The target was rat peptidoglycan recognition protein 1, an innate immune protein that recognizes bacterial cell walls. The site consisted mostly of loops, where exposed proline, isoleucine, tryptophan and methionine side chains lay among charged and polar residues.

Target sequence: CCFVVPRSEWKALPSECSKGLKKPVRYVVISHTAGSFCSSPDSCEQQARNVQLYQMKQLGWCDVAYNFLIGEDGHVYEGRGWTIKGDHTGPIWNPMSIGITFMGDYSHRVPAKRALRAALNLLKCGVSEGFLRSNYEVKGHRDVQSTLSPGDQLYEIIQSWDHYRE

Starting design, a helical minibinder of 94 residues: MRRLSPPEAFRLLDRTMRAELRGNSRRAYELYDELERRAGEELFDYVEDFAEEAFASFDEDDLRRFLREVGLDEESVESLLDSFERAYRRIRRR

A model of the two together, with the target as the first chain:
């Protein structure tokens, strides 16, 4: 339905995760990494690897924490994918949600339009493929946890999305 | 390791939610992992279904009735309803 850069393309370390999600999933949580931006395929592949390595080695996660990552290059990068539970929003919320992170710090910067379109297209594919409920709800990370994620600029934008629900 | 009874599982869920509400994510993950390991698959599915239902629609009367049927004492029922209502209000902002 939509193109997702597969794990092999960004040379992801093998996942150690085994816990699945029950489809269709009701919630989507939007976060940002609060780290470096990436605006080309090569740099975004490296950024995804850097995020994965940090989260596995320093935080002890079984894989990169997110189901999907989005770069300023307008591509969606496969994290844990549609069927594996994430580690992005706490243990109670993770099994009810798909976590999508934008790679960058969106406190003071608006995401590229191509990145926003990639996110919205991914969600449409999720509904079409039966992974998301047709009436799924989008939350900002800060709506669920005590955090500034996804950054004020991205947060302002996602509040205008049709599926956004506080 | 000894399996949790349903009331024990829901009390551990309450502790998990309270750790989340305090911003102590490490503790919340530790508690929920214990809950999953000790409840077993069937009871843990029941716990997850409760959490999803509470966030979809916080109907206090229905949730209270459910928790009493689980076998929670009144103090535990009130504690769990309080923690989940606080979490629900955070995500609904009403």

Nothing was assayed, and every structure and effect on binding was a model's prediction.

In the starting complex, the binder's first two helices lay against target Pro91 and Ile92. Helix 3 presented acidic side chains to target Lys22 and Arg26, and a phenylalanine to Trp93 and Met96, while helix 5 reached target Asp143 and Val144. Each round made substitutions in the best design so far, the parent sequence.

In the first round, A51V, D82E and Y88F together were predicted to make a far better binder. Val51 in helix 3, like the alanine before it, only grazed target Ile92 and Met96, and positions 82 and 88 in helix 5 had no persistent target contact. Elsewhere, binder Ser25 gained a hydrogen bond to target Gln145. Valine may have suited its nonpolar surroundings, but the contacts did not explain so large a gain. All three substitutions were carried forward.

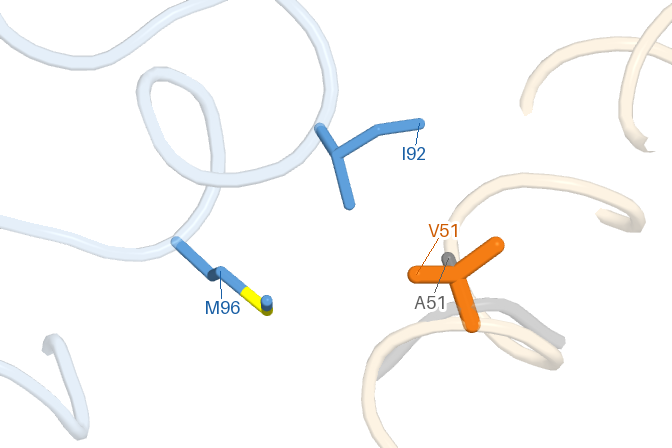
A51V beside target Ile92 and Met96, with the old side chain gray, the new one orange and target residues blue. The close-ups each come from a single predicted structure, whose polar contacts are dashed; a bond that most other predictions lack is treated as absent in the text.

Introducing D33E and D62S kept the predicted affinity about the same. Asp33 in helix 2 had brushed target Lys19, and the longer glutamate found no lasting partner. Position 62 in helix 4 stayed off the interface. The parent sequence was retained.

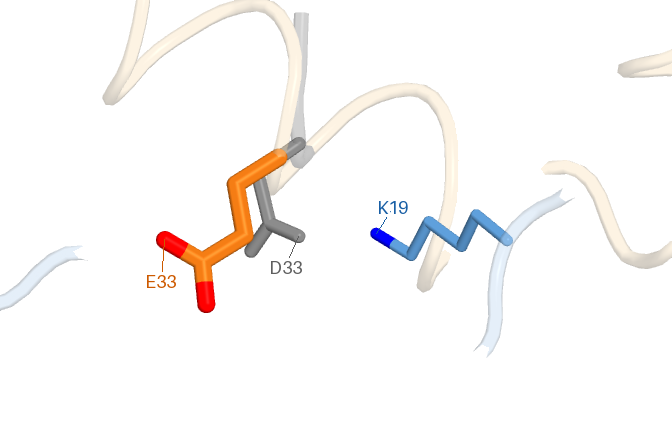
D33E with target Lys19.

The computed effect of F58Q, R68E and A87G was that binding grew neither stronger nor weaker. These positions, in a loop, helix 4 and helix 5 respectively, did not engage the target before or after, and the substitutions were dropped.

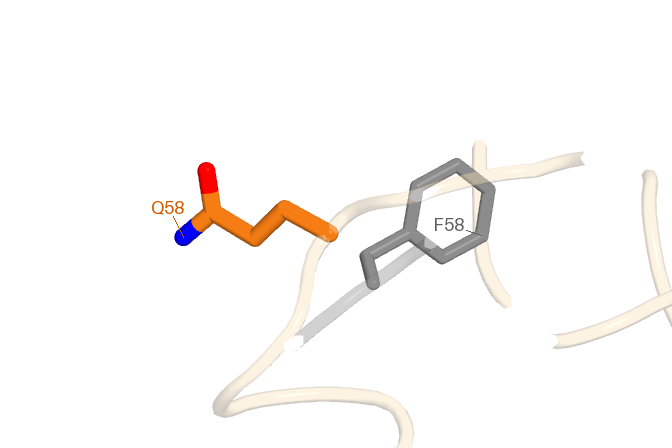
F58Q, with no target residue near enough to draw.

I91L and R94Q were expected to leave binding as it was. In helix 5, leucine kept the isoleucine's packing against target Trp93, exchanging Glu166 for Lys139 as a neighbor. At the binder's C terminus, Gln94 gave up the arginine's salt bridge to target Glu166 but hydrogen-bonded to Tyr155. The exchanges may have balanced, and neither substitution was kept.

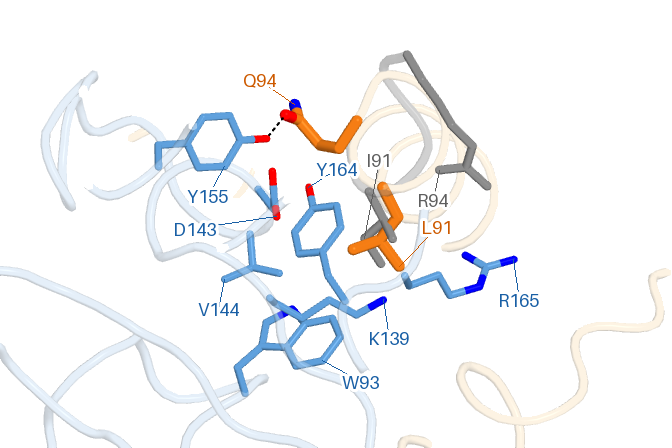
I91L and R94Q with target Trp93, Lys139, Asp143 and Tyr155.

Compared with the parent sequence, E82D and I91A were predicted to enhance affinity. Binder Ala91 still touched target Trp93, and its backbone now hydrogen-bonded to target Lys139 and the backbone of Asp143, perhaps because a smaller side chain let the helix approach. The restored Asp82 had no regular target contact, though its share could not be separated. Both substitutions were adopted.

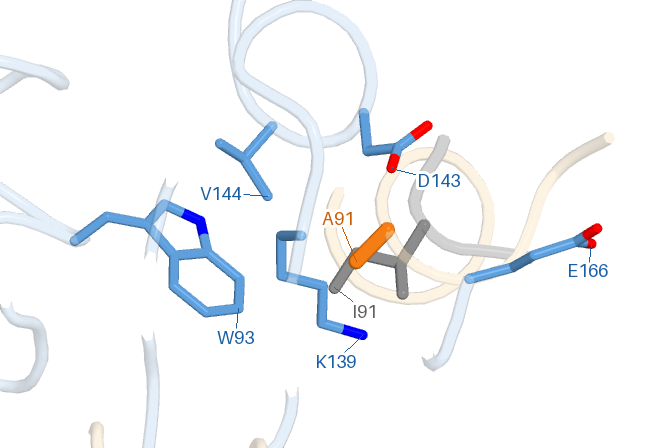
I91A with target Trp93, Lys139 and Asp143.

D62S and A91I were predicted to leave a slightly poorer binder. The returning isoleucine rested on target Glu166, losing the alanine's Trp93 contact and backbone hydrogen bonds, while binder Ser62 remained uninvolved. Those losses may have accounted for the small decline, and the parent sequence stood.

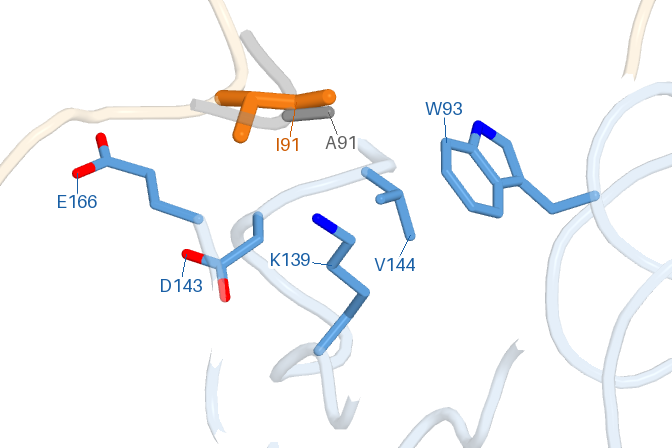
A91I with target Trp93, Lys139, Asp143 and Glu166.

Introducing Y29D, E42K and D62S sharply lowered the predicted affinity. Tyr29 in helix 2 had lain against target Gly90 and Pro91, hydrogen-bonding to Asn94 and the backbones of Asp87 and Gly90. The short, charged aspartate hardly reached this loop. Since binder positions 42 and 62 were outside the interface, losing the tyrosine was the likeliest cause. The set was discarded.

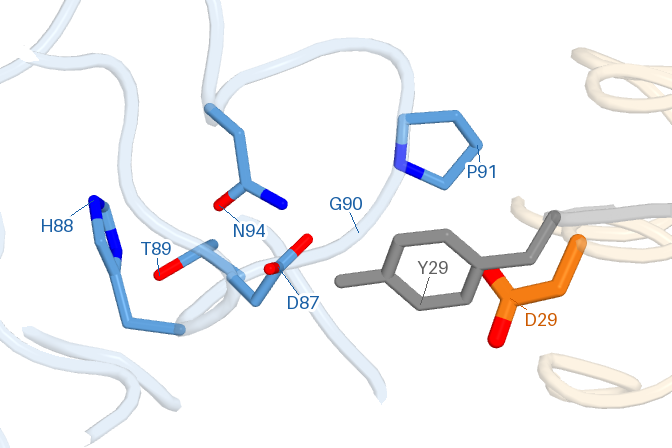
Y29D with target Asp87, Gly90, Pro91 and Asn94.

With E20D and A91I, modelled binding was essentially unchanged. Asp20 in helix 1 preserved the glutamate's hydrogen bond to target Gln145. This time binder Ile91 kept both the packing against target Trp93 and the backbone bond to Asp143, suggesting that isoleucine could fit here after all. The parent sequence was retained.

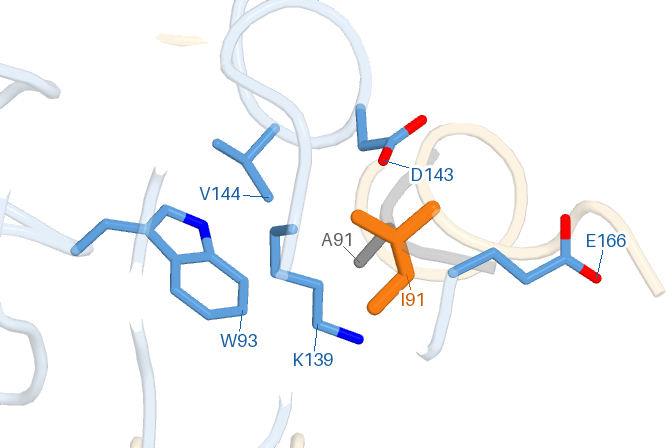
A91I among target Trp93, Asp143, Val144 and Glu166.

R15I and R94Q were expected to weaken binding. Position 15 in helix 1 had no stable target contact with either side chain. Binder residue 94 moved its backbone hydrogen bond from target Glu166 to Tyr155 and settled against Arg142 and Asp143. R94Q had appeared in a neutral round, so an exposed isoleucine or the combined loss of positive charge may have mattered, but the contacts gave no clear answer. Neither was kept.

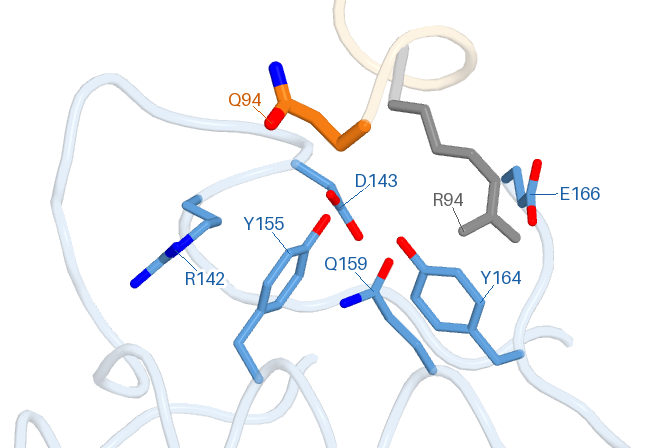
R94Q with target Arg142, Asp143, Tyr155 and Glu166.

Relative to the parent sequence, Y29Q and R94Q were predicted to reduce affinity greatly. The binder could not be placed reliably on the target, so no new contacts could be read. Glutamine can form hydrogen bonds but lacks the ring that had covered target Gly90 and Pro91. That again implicated the loss of binder Tyr29, although R94Q may have contributed. Both were discarded.

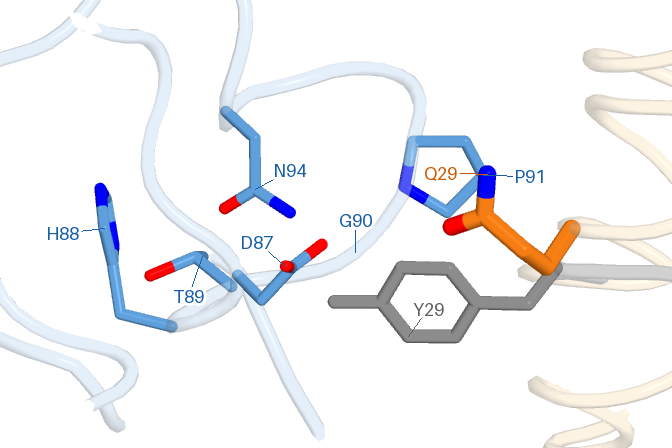
Y29Q with target Asp87, Gly90, Pro91 and Asn94.

F44L and A91I were predicted to yield a slightly better binder. Leu44 in helix 3 just reached target Lys19, whereas the phenylalanine had had no consistent partner. Binder Ile91 lost the alanine's backbone hydrogen bonds but nestled against target Trp93 and Val144, and binder Val51 now packed against target Met96. Better nonpolar packing was a plausible reason, though A91I had not brought a gain in its other pairings. This became the parent sequence.

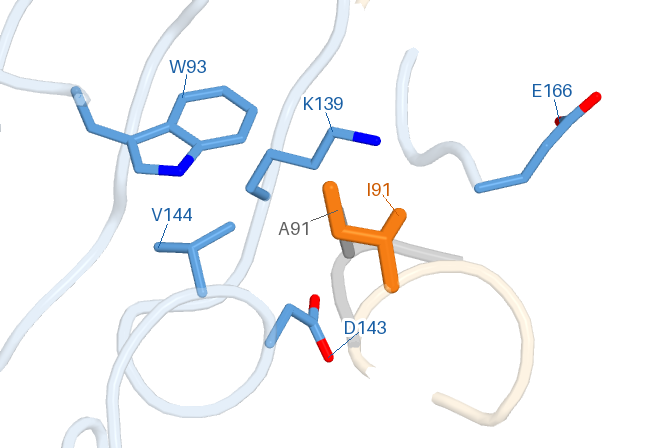
A91I beside target Trp93, Lys139 and Val144.

Introducing D33E and R68E maintained the predicted affinity. Neither binder position held the target before or after, so even the charge reversal in helix 4 seemed tolerated. They were not carried forward.

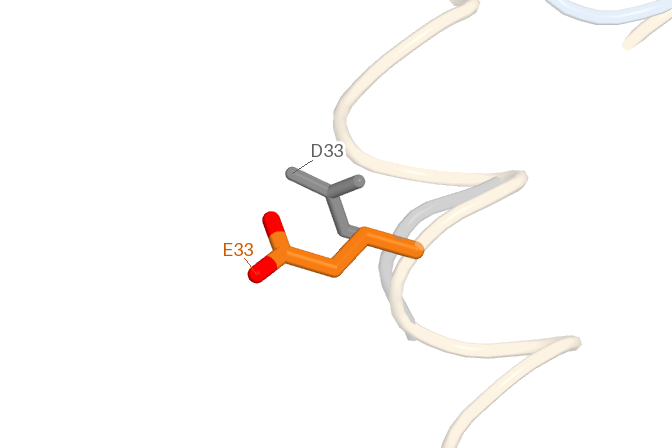
D33E, with no target residue close enough to show.

The modelled effect of E20T and R94H on binding was negligible. Binder Thr20 lost the hydrogen bond to target Gln145 and only skimmed Ile92, while His94 gave up the arginine's marginal contacts with target Asp143 and Tyr155. These interactions appeared dispensable, and the parent sequence stood.

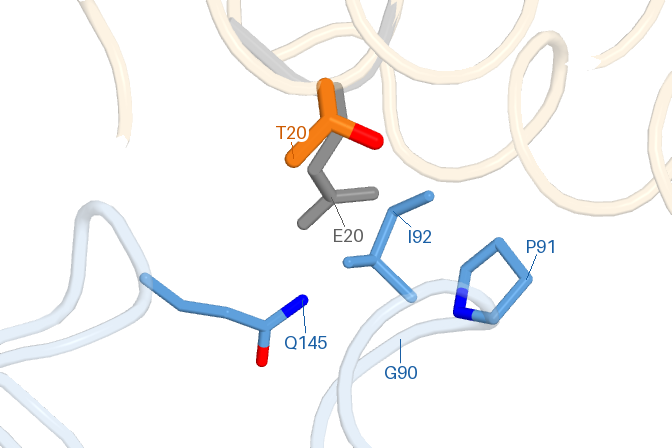
E20T with target Ile92 and Gln145.

D49T and E52W, both in helix 3, were expected to weaken binding severely. Threonine reduced the salt bridge with target Lys22 to a hydrogen bond. Tryptophan still lay against target Arg26 and Met96 but could not replace the glutamate's salt bridges to Arg26 and Arg133. This basic patch apparently needed opposite charge more than added bulk. The pair was dropped.

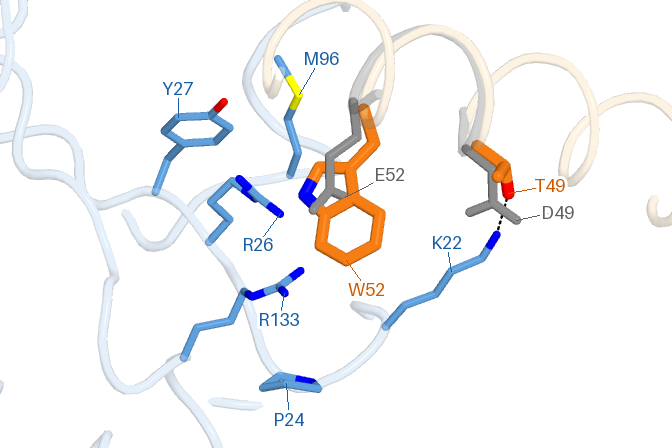
E52W and D49T with target Lys22, Arg26, Met96 and Arg133.

E20T and D45Q were predicted to preserve the affinity of the parent sequence. Binder Thr20 again lost the bond to target Gln145 at no evident cost. Position 45 in helix 3 made only glancing contact with target Lys19 and Lys22 as either residue, so its charge probably mattered little. Neither was adopted.

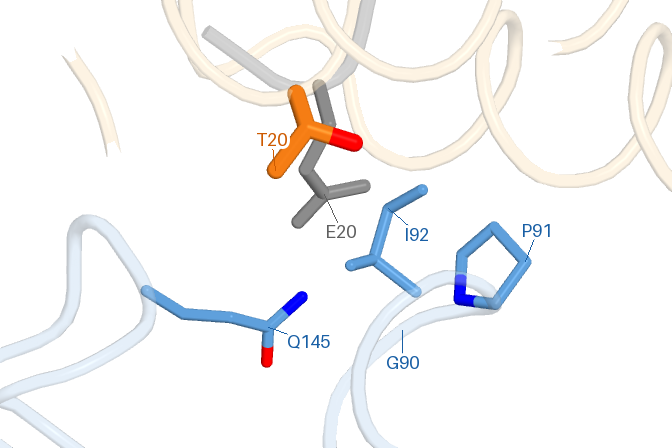
E20T beside target Gly90, Pro91, Ile92 and Gln145.

D49E, E52Q and R90L were predicted to make a poorer binder. Glu49 lost the salt bridge to target Lys22 despite keeping its charge, hinting that length mattered. Gln52 kept its packing and hydrogen-bonded to target Arg26, but the salt bridges were gone. In helix 5, Leu90 touched target Gln145 instead of Asp143 and Val144. Lost charge pairing again fitted the result, although no substitution was isolated. The parent sequence was retained.

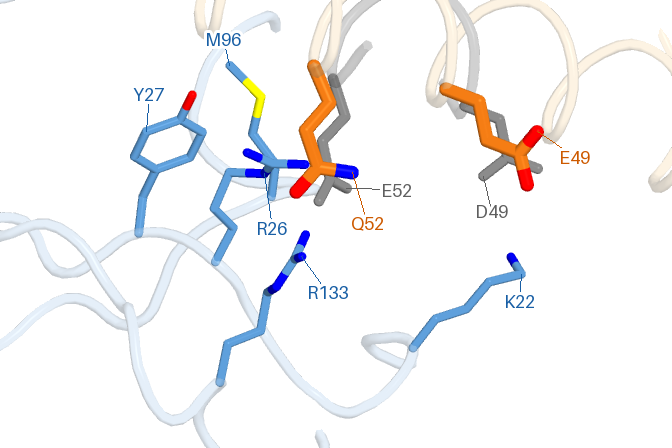
E52Q and D49E with target Lys22, Arg26, Met96 and Arg133.

Introducing E20N, E36D and V51Y greatly lowered the predicted affinity. Binder Asn20 lost the hydrogen bond to target Gln145, and residue 36 in helix 2 switched its salt bridge from target Lys85 to Lys19. Binder Tyr51 kept the valine's contact with target Met96, packed against Ile92 and hydrogen-bonded to its backbone, but neighboring binder Glu52 lost its salt bridge to target Arg133. The large ring may have displaced helix 3, though the other substitutions could have shared the blame. None was kept.

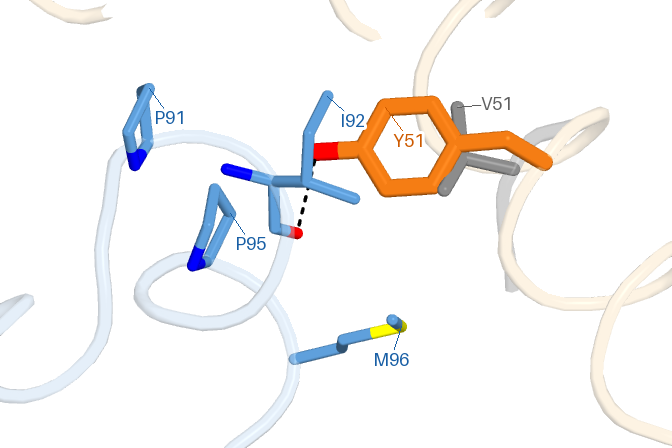
V51Y with target Pro91, Ile92, Pro95 and Met96.

The best design overall came from the eleventh round and differed from the start by F44L, A51V and Y88F, positions 82 and 91 having reverted. It was predicted to bind far better than the starting design, with a confidently modelled interface.

Final sequence: MRRLSPPEAFRLLDRTMRAELRGNSRRAYELYDELERRAGEELLDYVEDFVEEAFASFDEDDLRRFLREVGLDEESVESLLDSFERAFRRIRRR

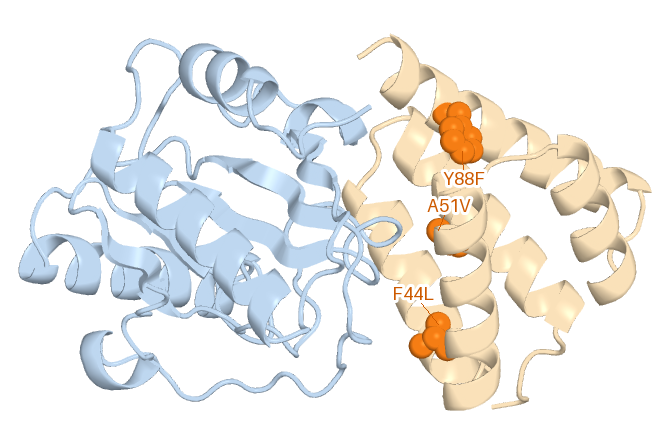
The whole final complex, with the target pale blue, the binder pale orange and side chains that differ from the start as orange spheres.

The predictions favored a binder that covered the target loop from Gly90 to Met96. Binder position 29 called for tyrosine, with a ring to lie on target Gly90 and Pro91 and a hydroxyl for hydrogen bonding. Binder Phe55, never varied, covered target Ile92, Trp93 and Met96, and a compact nonpolar residue such as valine suited position 51. Alongside, the models preferred binder Asp49 opposite target Lys22, and binder Glu52 opposite target Arg26 and Arg133. Binder position 91 accepted alanine, leucine or isoleucine near target Trp93, depending on context, while positions 20, 33, 45 and 68 tolerated change. The substitutions to avoid, all judged in combinations, were those that put a smaller polar residue at 29, a bulky ring at 51, or side chains that broke the salt bridges at 49 and 52.